The binder covered a surface of the DUF5655 domain-containing protein from Paracoccaceae made mostly of strands and their connecting loops, with a small contribution from a helix. Aromatic and aliphatic side chains lay there among polar and charged ones.

Target sequence: MKIADLRDEIVAAEAKAAFDVLVDGFAALAGFSVQAHEQGFLNSLRIRRGDDFCFAAIPNDEWVLAYIRRPELRRGQLTPESVMAAFPEARLNNKGEIILRIRDAATAARWLEMIRAVA

Starting nanobody: DVQLVESGGGLVNPGGSLRLSCAASGRLTRRTIMGWFRQAPGKEREFVVAISRGGDTKDAVSLEGRFTISRDNAKNTVYLQINSLRPEDTAVYYCASRLNEELEISFGPEYYEYWGQGTLVTVSS

A model of the two together, with the target as the first chain:
């Protein structure tokens, strides 16, 4: 599955732009890899720091659902408190991972800036 | 918003088969997951089976493959084929929908946002 196929799952132009910002931004970070992944009920953008699956993005019609996964949280640089202070709409899911619905490129850029600061 | 209407419930003999329908309307997206749940008297509502708009399916292991979900995207309808019916399959069957917002999707009823009113299946004992 190609990254372009994930992008095509998005309907809203603003959310497509957010997706492009996330792809380009993560790809520009040293030591990070970005891959489209096809699995079962879900296609996702998977972002690895080395071998660790640390971030994800799930395309939706009107937003991109961004993830900070447990391996990244275990680094201790991003916490639910710090992320929710910067992004009040961010939530913890049932698995202790941080999720945010990102609807536009400006929010995606802010998300990446936070991540780049601790990369 | 999504509206869901189940049909096809009724009284059946053990060993028989039944097909339930769930007509969906409203705001359906590529990320919409449709599912079937059931609730027997005195029991909690339990997961039966789910399907994505792309046709990926998941069923409850305890049901031994007797329950098959399918879809007709042109009609926005999902179907539940129930084979080899047993008295313990007697329950109200509910159609439900959710957006897939989990990287590792969970199928419990707490994750589903919209629900139909249910259709009763009675298997004679």
């Amino acid at each position: 599955m190609k990254i372009a196929d994930l992008r095509d799952e998005i309907v809203a132009a603003e959310a497509k732009a957010a997706f492009d910002v996330l792809v380009d931004g993560f790809a520009a970070l040293a030591g990070f890899s970005v891959q489209a992944h096809e699995q079962g009920f879900l296609n996702s953008l998977r972002i690895r720091r080395g071998d660790d699956f640390c971030f994800a993005a799930i395309p939706n019609d009107e937003w991109v659902l961004a993830y900070i996964r447990r391996p990244e949280l275990r680094r201790g640089q991003l916490t639910p408190e710090s992320v929710m202070a910067a992004f009040p709409e961010a939530r913890l899911n049932n698995k202790g991972e941080i999720i945010l619905r990102i609807r536009d490129a400006a929010t995606a850029a802010r998300w990446l800036e936070m991540i780049r600061a601790v990369a | 918003d999504v509206q869901l209407v189940e049909s096809g419930g009724g009284l059946v003999n053990p060993g028989g088969s039944l097909r339930l329908s769930c007509a969906a309307s409203g705001r359906l997206t590529r990320r919409t997951i449709m599912g079937w749940f059931r609730q027997a008297p005195g029991k909690e509502r339990e997961f039966v089976v789910a399907i994505s708009r792309g046709g990926d399916t998941k069923d409850a292991v305890s049901l031994e493959g007797r329950f098959t979900i399918s879809r007709d995207n042109a009609k926005n309808t999902v179907y539940l084929q129930i084979n080899s019916l047993r008295p313990e399959d007697t329950a109200v069957y509910y159609c439900a929908s959710r957006l897939n917002e989990e990287l590792e999707i969970s199928f419990g009823p707490e994750y589903y946002e919209y629900w139909g009113q249910g259709t009763l299946v009675t298997v004679s004992s």

All structures and outcomes were computed, and none was measured in an experiment. Numbering is sequential along each chain and follows no antibody scheme.

Initially, CDR1 met target E9 and P59 to D61, residues from all three CDRs surrounded target F41, and CDR3 reached across the strands. Each trial applied swaps to the incumbent, the best design up to that point.

## Trial 1

The L99->R, L103->Y variant seemed, by prediction, to bind less strongly than the starting design. In CDR3, L99 had rested on target W63, and L103 among target L42, F53, A56, I58, Y67 and R69. The variant could not be placed reliably, so neither swap could be singled out.

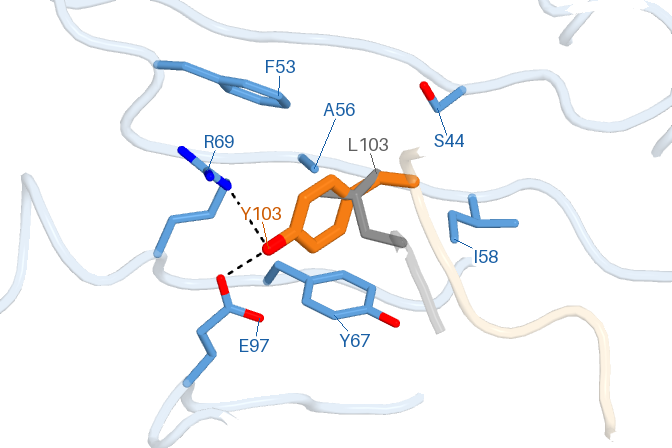
L103->Y near target F53, I58 and Y67, with the old side chain gray, the new one orange and target residues blue. The close-ups each come from a single predicted structure, whose polar contacts are dashed; the discussion ignores those that don't recur across predictions.

## Trial 2

Upon E101->D in CDR3, the complex was predicted to form less readily. Aspartate still touched target L65 but lost the salt bridge to target R101 and the backbone hydrogen bond to target Y67. Being one carbon shorter, it probably could not carry the charge far enough.

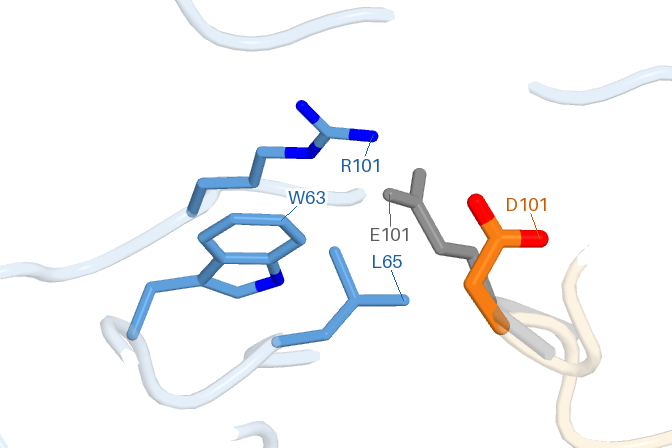
E101->D with target W63, L65 and R101.

## Trial 3

Where R30->L was made in CDR1, predicted affinity climbed. Leucine kept the packing against target E9 and added a backbone hydrogen bond to target D61, while binder T29 left D61 to bond with target N60. A compact, uncharged side chain may have let the loop settle better. This variant became the incumbent.

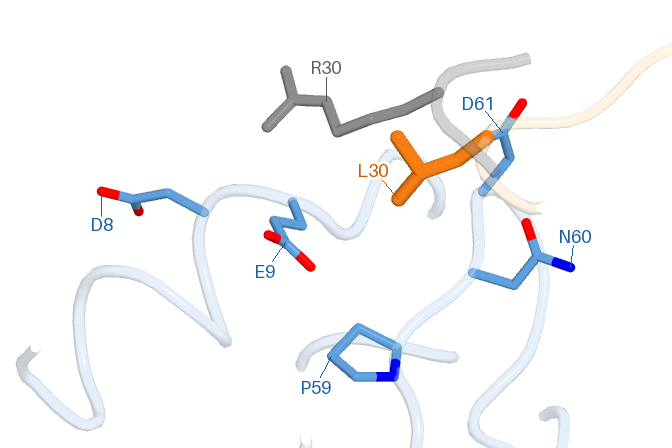
R30->L with target E9, N60 and D61.

## Trial 4

Binding was modelled for L30->R, D56->N, L99->G and N100->Y together, and the result was a loss relative to the incumbent. Arginine gave up target E9 and D61, and glycine left target W63. New contacts, from N56 to target N43 and from Y100 to target I58, apparently did not compensate.

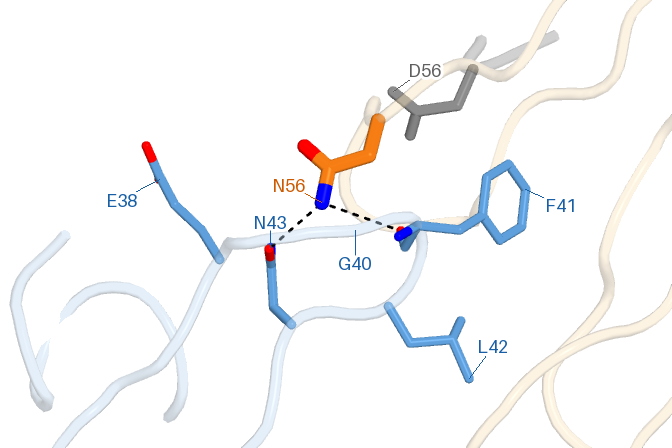
D56->N with target G40, F41 and N43.

## Trial 5

When E101->L was assessed, the variant was predicted to bind far less strongly than the incumbent. The backbone bond to target Y67 survived, but leucine could not form a salt bridge with target R101. The binder shifted, and CDR1 lost several contacts, suggesting that the glutamate helped position the whole nanobody.

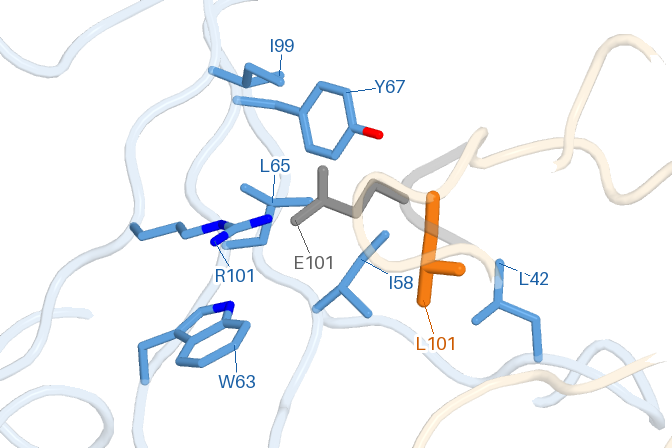
E101->L with target L65, Y67 and R101.

## Trial 6

For T57->S in CDR2, the computed effect on binding was essentially null. Both residues only grazed target F41, so threonine's methyl group probably contributed little. Binder D56 lost its hydrogen bond to the F41 backbone without evident cost. The incumbent was retained.

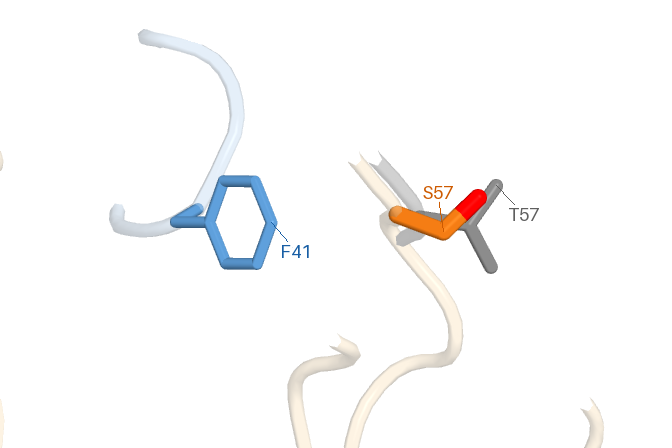
T57->S beside target F41.

## Trial 7

The D56->N variant appeared in the model to bind less strongly than the incumbent. This CDR2 residue still lay against target G40 and F41 but no longer bonded to the F41 backbone, and binder R31 left target L42. Since trial 6 had lost the same bond harmlessly, that loss alone was an insufficient explanation.

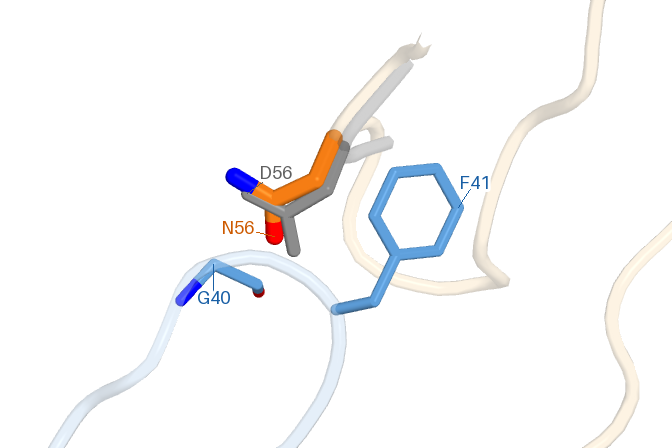
D56->N with target G40 and F41.

## Trial 8

Upon S52->F in CDR2, the modelled complex formed far less readily. Serine had fitted against target F41, whereas phenylalanine found no lasting contact, and binder I33 also lost F41. The bulky ring probably crowded the space that received the target's own ring.

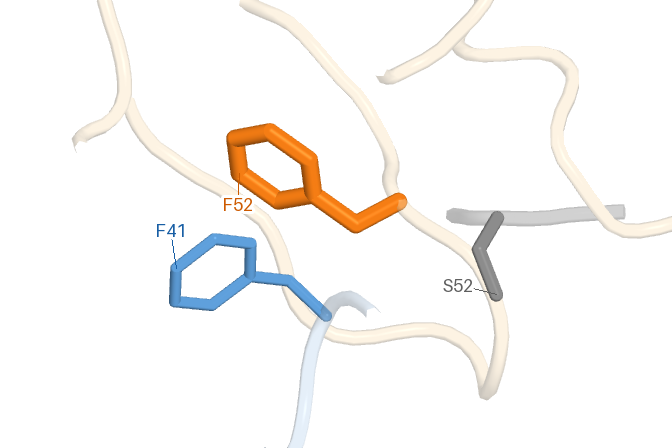
S52->F beside target F41.

## Trial 9

Where S52->Y, T57->L, E101->Q and F107->D were combined, predicted affinity fell steeply. Binder Y52 still touched target F41, but L57 and D107 did not. Neutral Q101 kept target L65 and Y67 while losing the salt bridge to target R101. Lost charge pairing and lost aromatic packing could both have contributed.

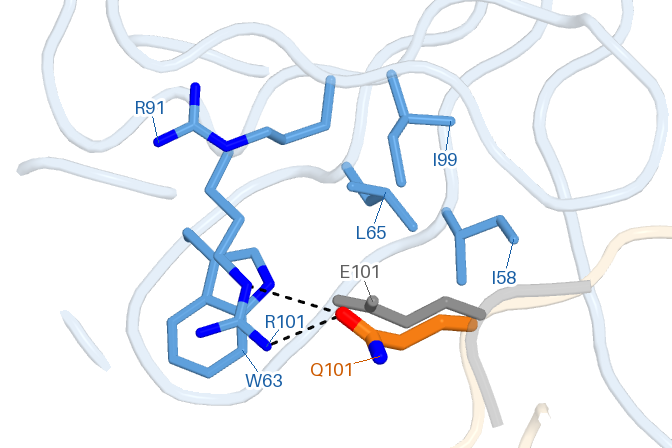
E101->Q with target L65, R91 and R101.

## Trial 10

Binding was examined for T29->S with I51->L, and the prediction was a loss against the incumbent. In CDR1, S29 bonded to target D61 instead of N60, L30 lost target E9 and D61, and R31 lost its salt bridge to E9. Binder position 51 remained marginal to target F41, making the CDR1 rearrangement the likelier, though unproven, cause.

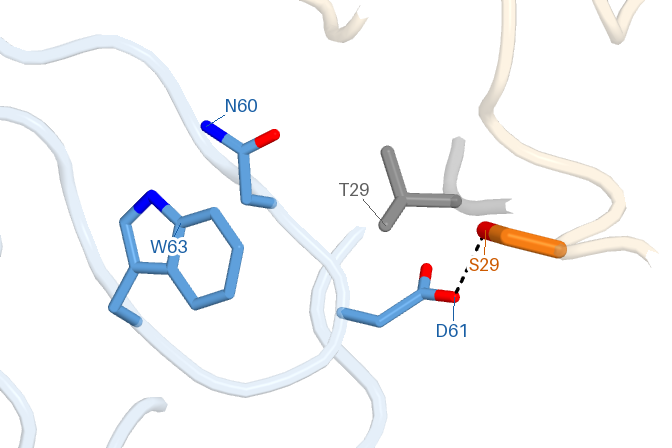
T29->S with target N60, D61 and W63.

## Trial 11

Assessed together, N100->S and L103->F gave a variant expected to bind far less strongly than the incumbent. Binder N100 had only brushed target F41 and L42, while L103 had occupied the largely hydrophobic patch around target F53. No dependable arrangement emerged, so contacts could not explain the loss.

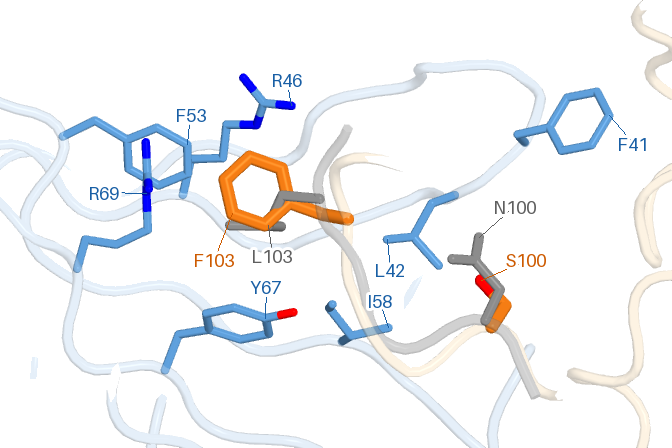
L103->F and N100->S with target F41, L42, F53 and Y67.

## Trial 12

For S52->L, L99->I, E102->Y and L103->E, the computed effect was strongly unfavorable. The binder's placement was uncertain. Added bulk beside target F41 and a carboxylate facing the target's F53 patch were plausible liabilities, though neither was isolated here.

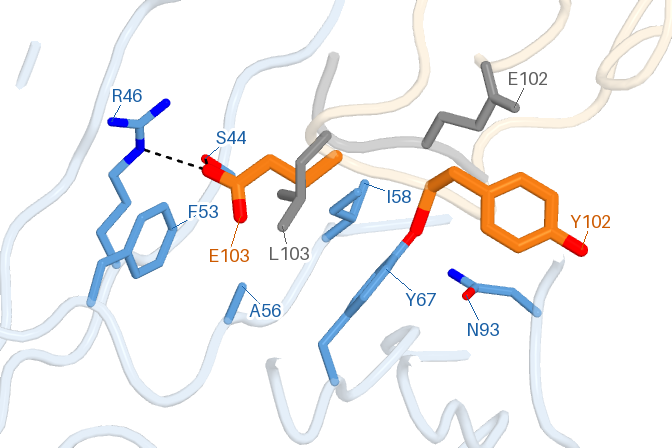
L103->E and E102->Y with target F53, I58, Y67 and N93.

## Trial 13

The I33->M variant seemed, by prediction, to bind about as strongly as the incumbent. Methionine took over this CDR1 residue's packing on target F41, suggesting that either hydrophobic shape sufficed. The swap was not carried forward.

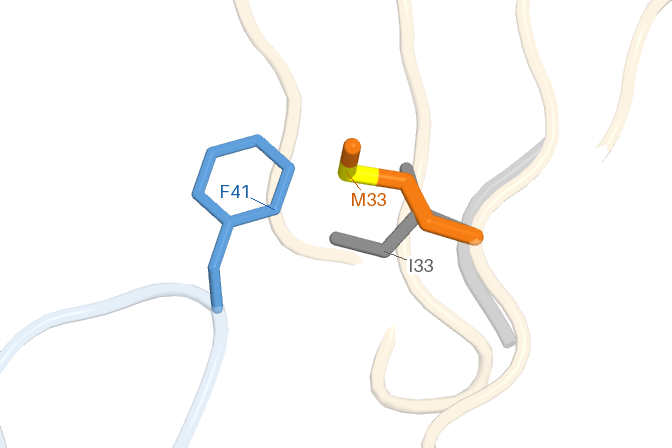
I33->M beside target F41.

## Trial 14

Upon L30->S, A50->D, I105->V and F107->E, the complex was predicted to form less readily. Binder S30 bonded to target D61 but left E9. Binder V105 still met target F41, whereas D50 and E107 made no stable contact and S52 lost its packing. Acidic side chains probably made poor surroundings for that aromatic ring.

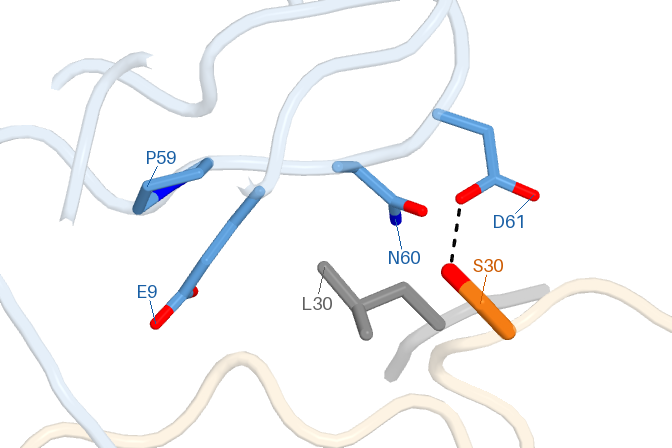
L30->S with target E9, N60 and D61.

## Trial 15

Where L30->K and T57->I were made, computed affinity slipped. Like the original arginine, lysine touched target E9 without the backbone bond to target D61, and binder T29 returned from target N60 to D61. Binder I57 stayed peripheral. The pair thus appeared to undo the arrangement gained in trial 3.

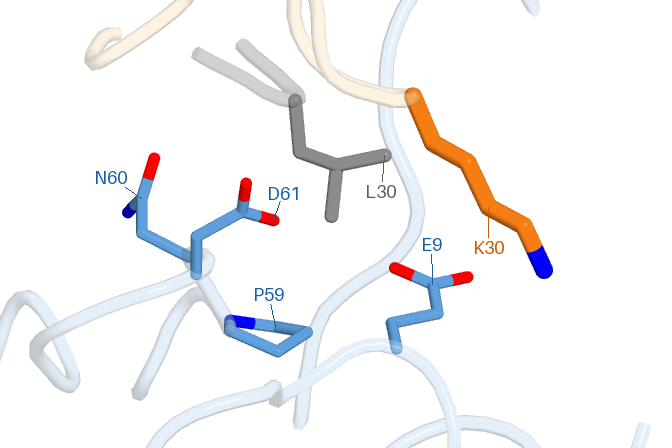
L30->K with target E9, P59, N60 and D61.

## Trial 16

Binding was modelled for N100->V with P109->E in CDR3, and the result was a gain over the incumbent. Valine scarcely reached target L42, and binder position 109 stayed off the target, so direct contacts explained little. Elsewhere, binder L30 gained target N60, and binder E101 gained target N93 and I99, perhaps through a change in loop shape. Both swaps were kept.

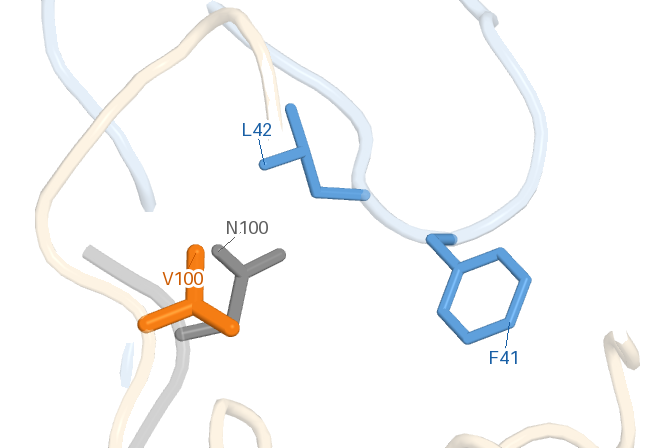
N100->V with target F41 and L42.

## Trial 17

When L99->I was assessed, the variant was predicted to bind about as strongly as the incumbent. By then binder L99 only skimmed target N60 and R101, and its isomer did likewise, so branching probably mattered little. Leucine stayed.

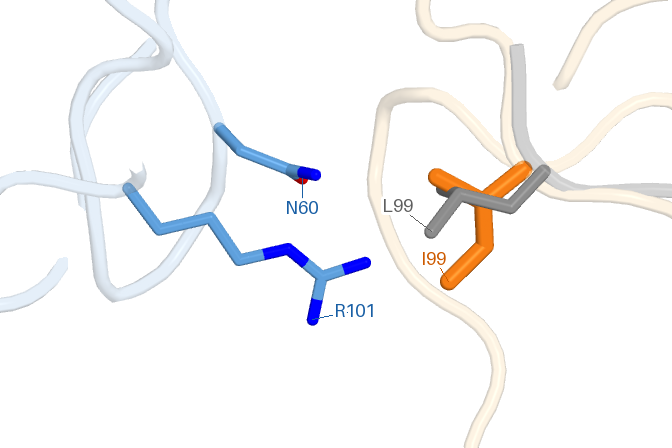
L99->I with target N60 and R101.

## Trial 18

For G54->R, R98->F, L103->F and E104->Y, the computed effect was favorable, and all four were kept. In CDR2, R54 added a hydrogen bond to the target G40 backbone. In CDR3, F103 retained most of leucine's contacts and extended its packing to target Q39, S44 and R46. Binder Y104 gave up a salt bridge with target R69 but removed a negative charge near target E97, while binder F98 made no lasting contact. Broader packing and reduced repulsion may have helped, but no swap could be credited alone, and L103->F had accompanied a large predicted loss in trial 11.

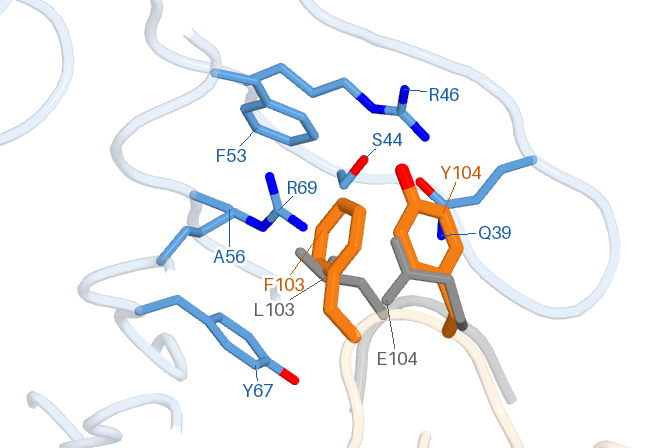
L103->F and E104->Y with target Q39, R46, F53, Y67 and R69.

## The resulting design

The best design came from trial 18 and carried R30->L, G54->R, R98->F, N100->V, L103->F, E104->Y and P109->E. Its interface was modelled with confidence, and its predicted binding far exceeded that of the start.

Final sequence: DVQLVESGGGLVNPGGSLRLSCAASGRLTLRTIMGWFRQAPGKEREFVVAISRRGDTKDAVSLEGRFTISRDNAKNTVYLQINSLRPEDTAVYYCASFLVEEFYISFGEEYYEYWGQGTLVTVSS

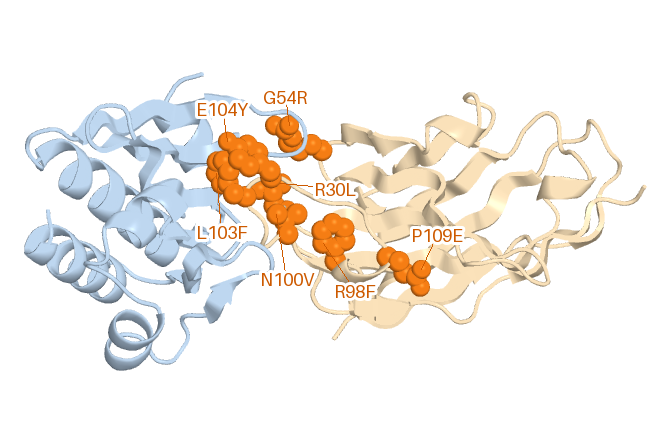
The final complex, with the target pale blue, the binder pale orange and side chains differing from the start as orange spheres.

The predictions favored a binder that surrounded target F41 with hydrophobic side chains at positions 33, 105 and 107, a small serine at 52 and aspartate at 56. In CDR1, they favored leucine at 30, with R31 paired to target E9. In CDR3, they favored glutamate at 101, long enough to reach target R101 and, in the final design, R91. Binder position 103 covered target F53, A56, I58 and Y67, with leucine or, depending on the accompanying swaps, phenylalanine.

The clearest changes to avoid were a bulky ring at binder position 52 and a shorter or uncharged residue at 101. Basic residues at 30 and asparagine at 56 were also disfavored, as were acids at 50, 103 and 107, although those acids were tried only in combination with other swaps.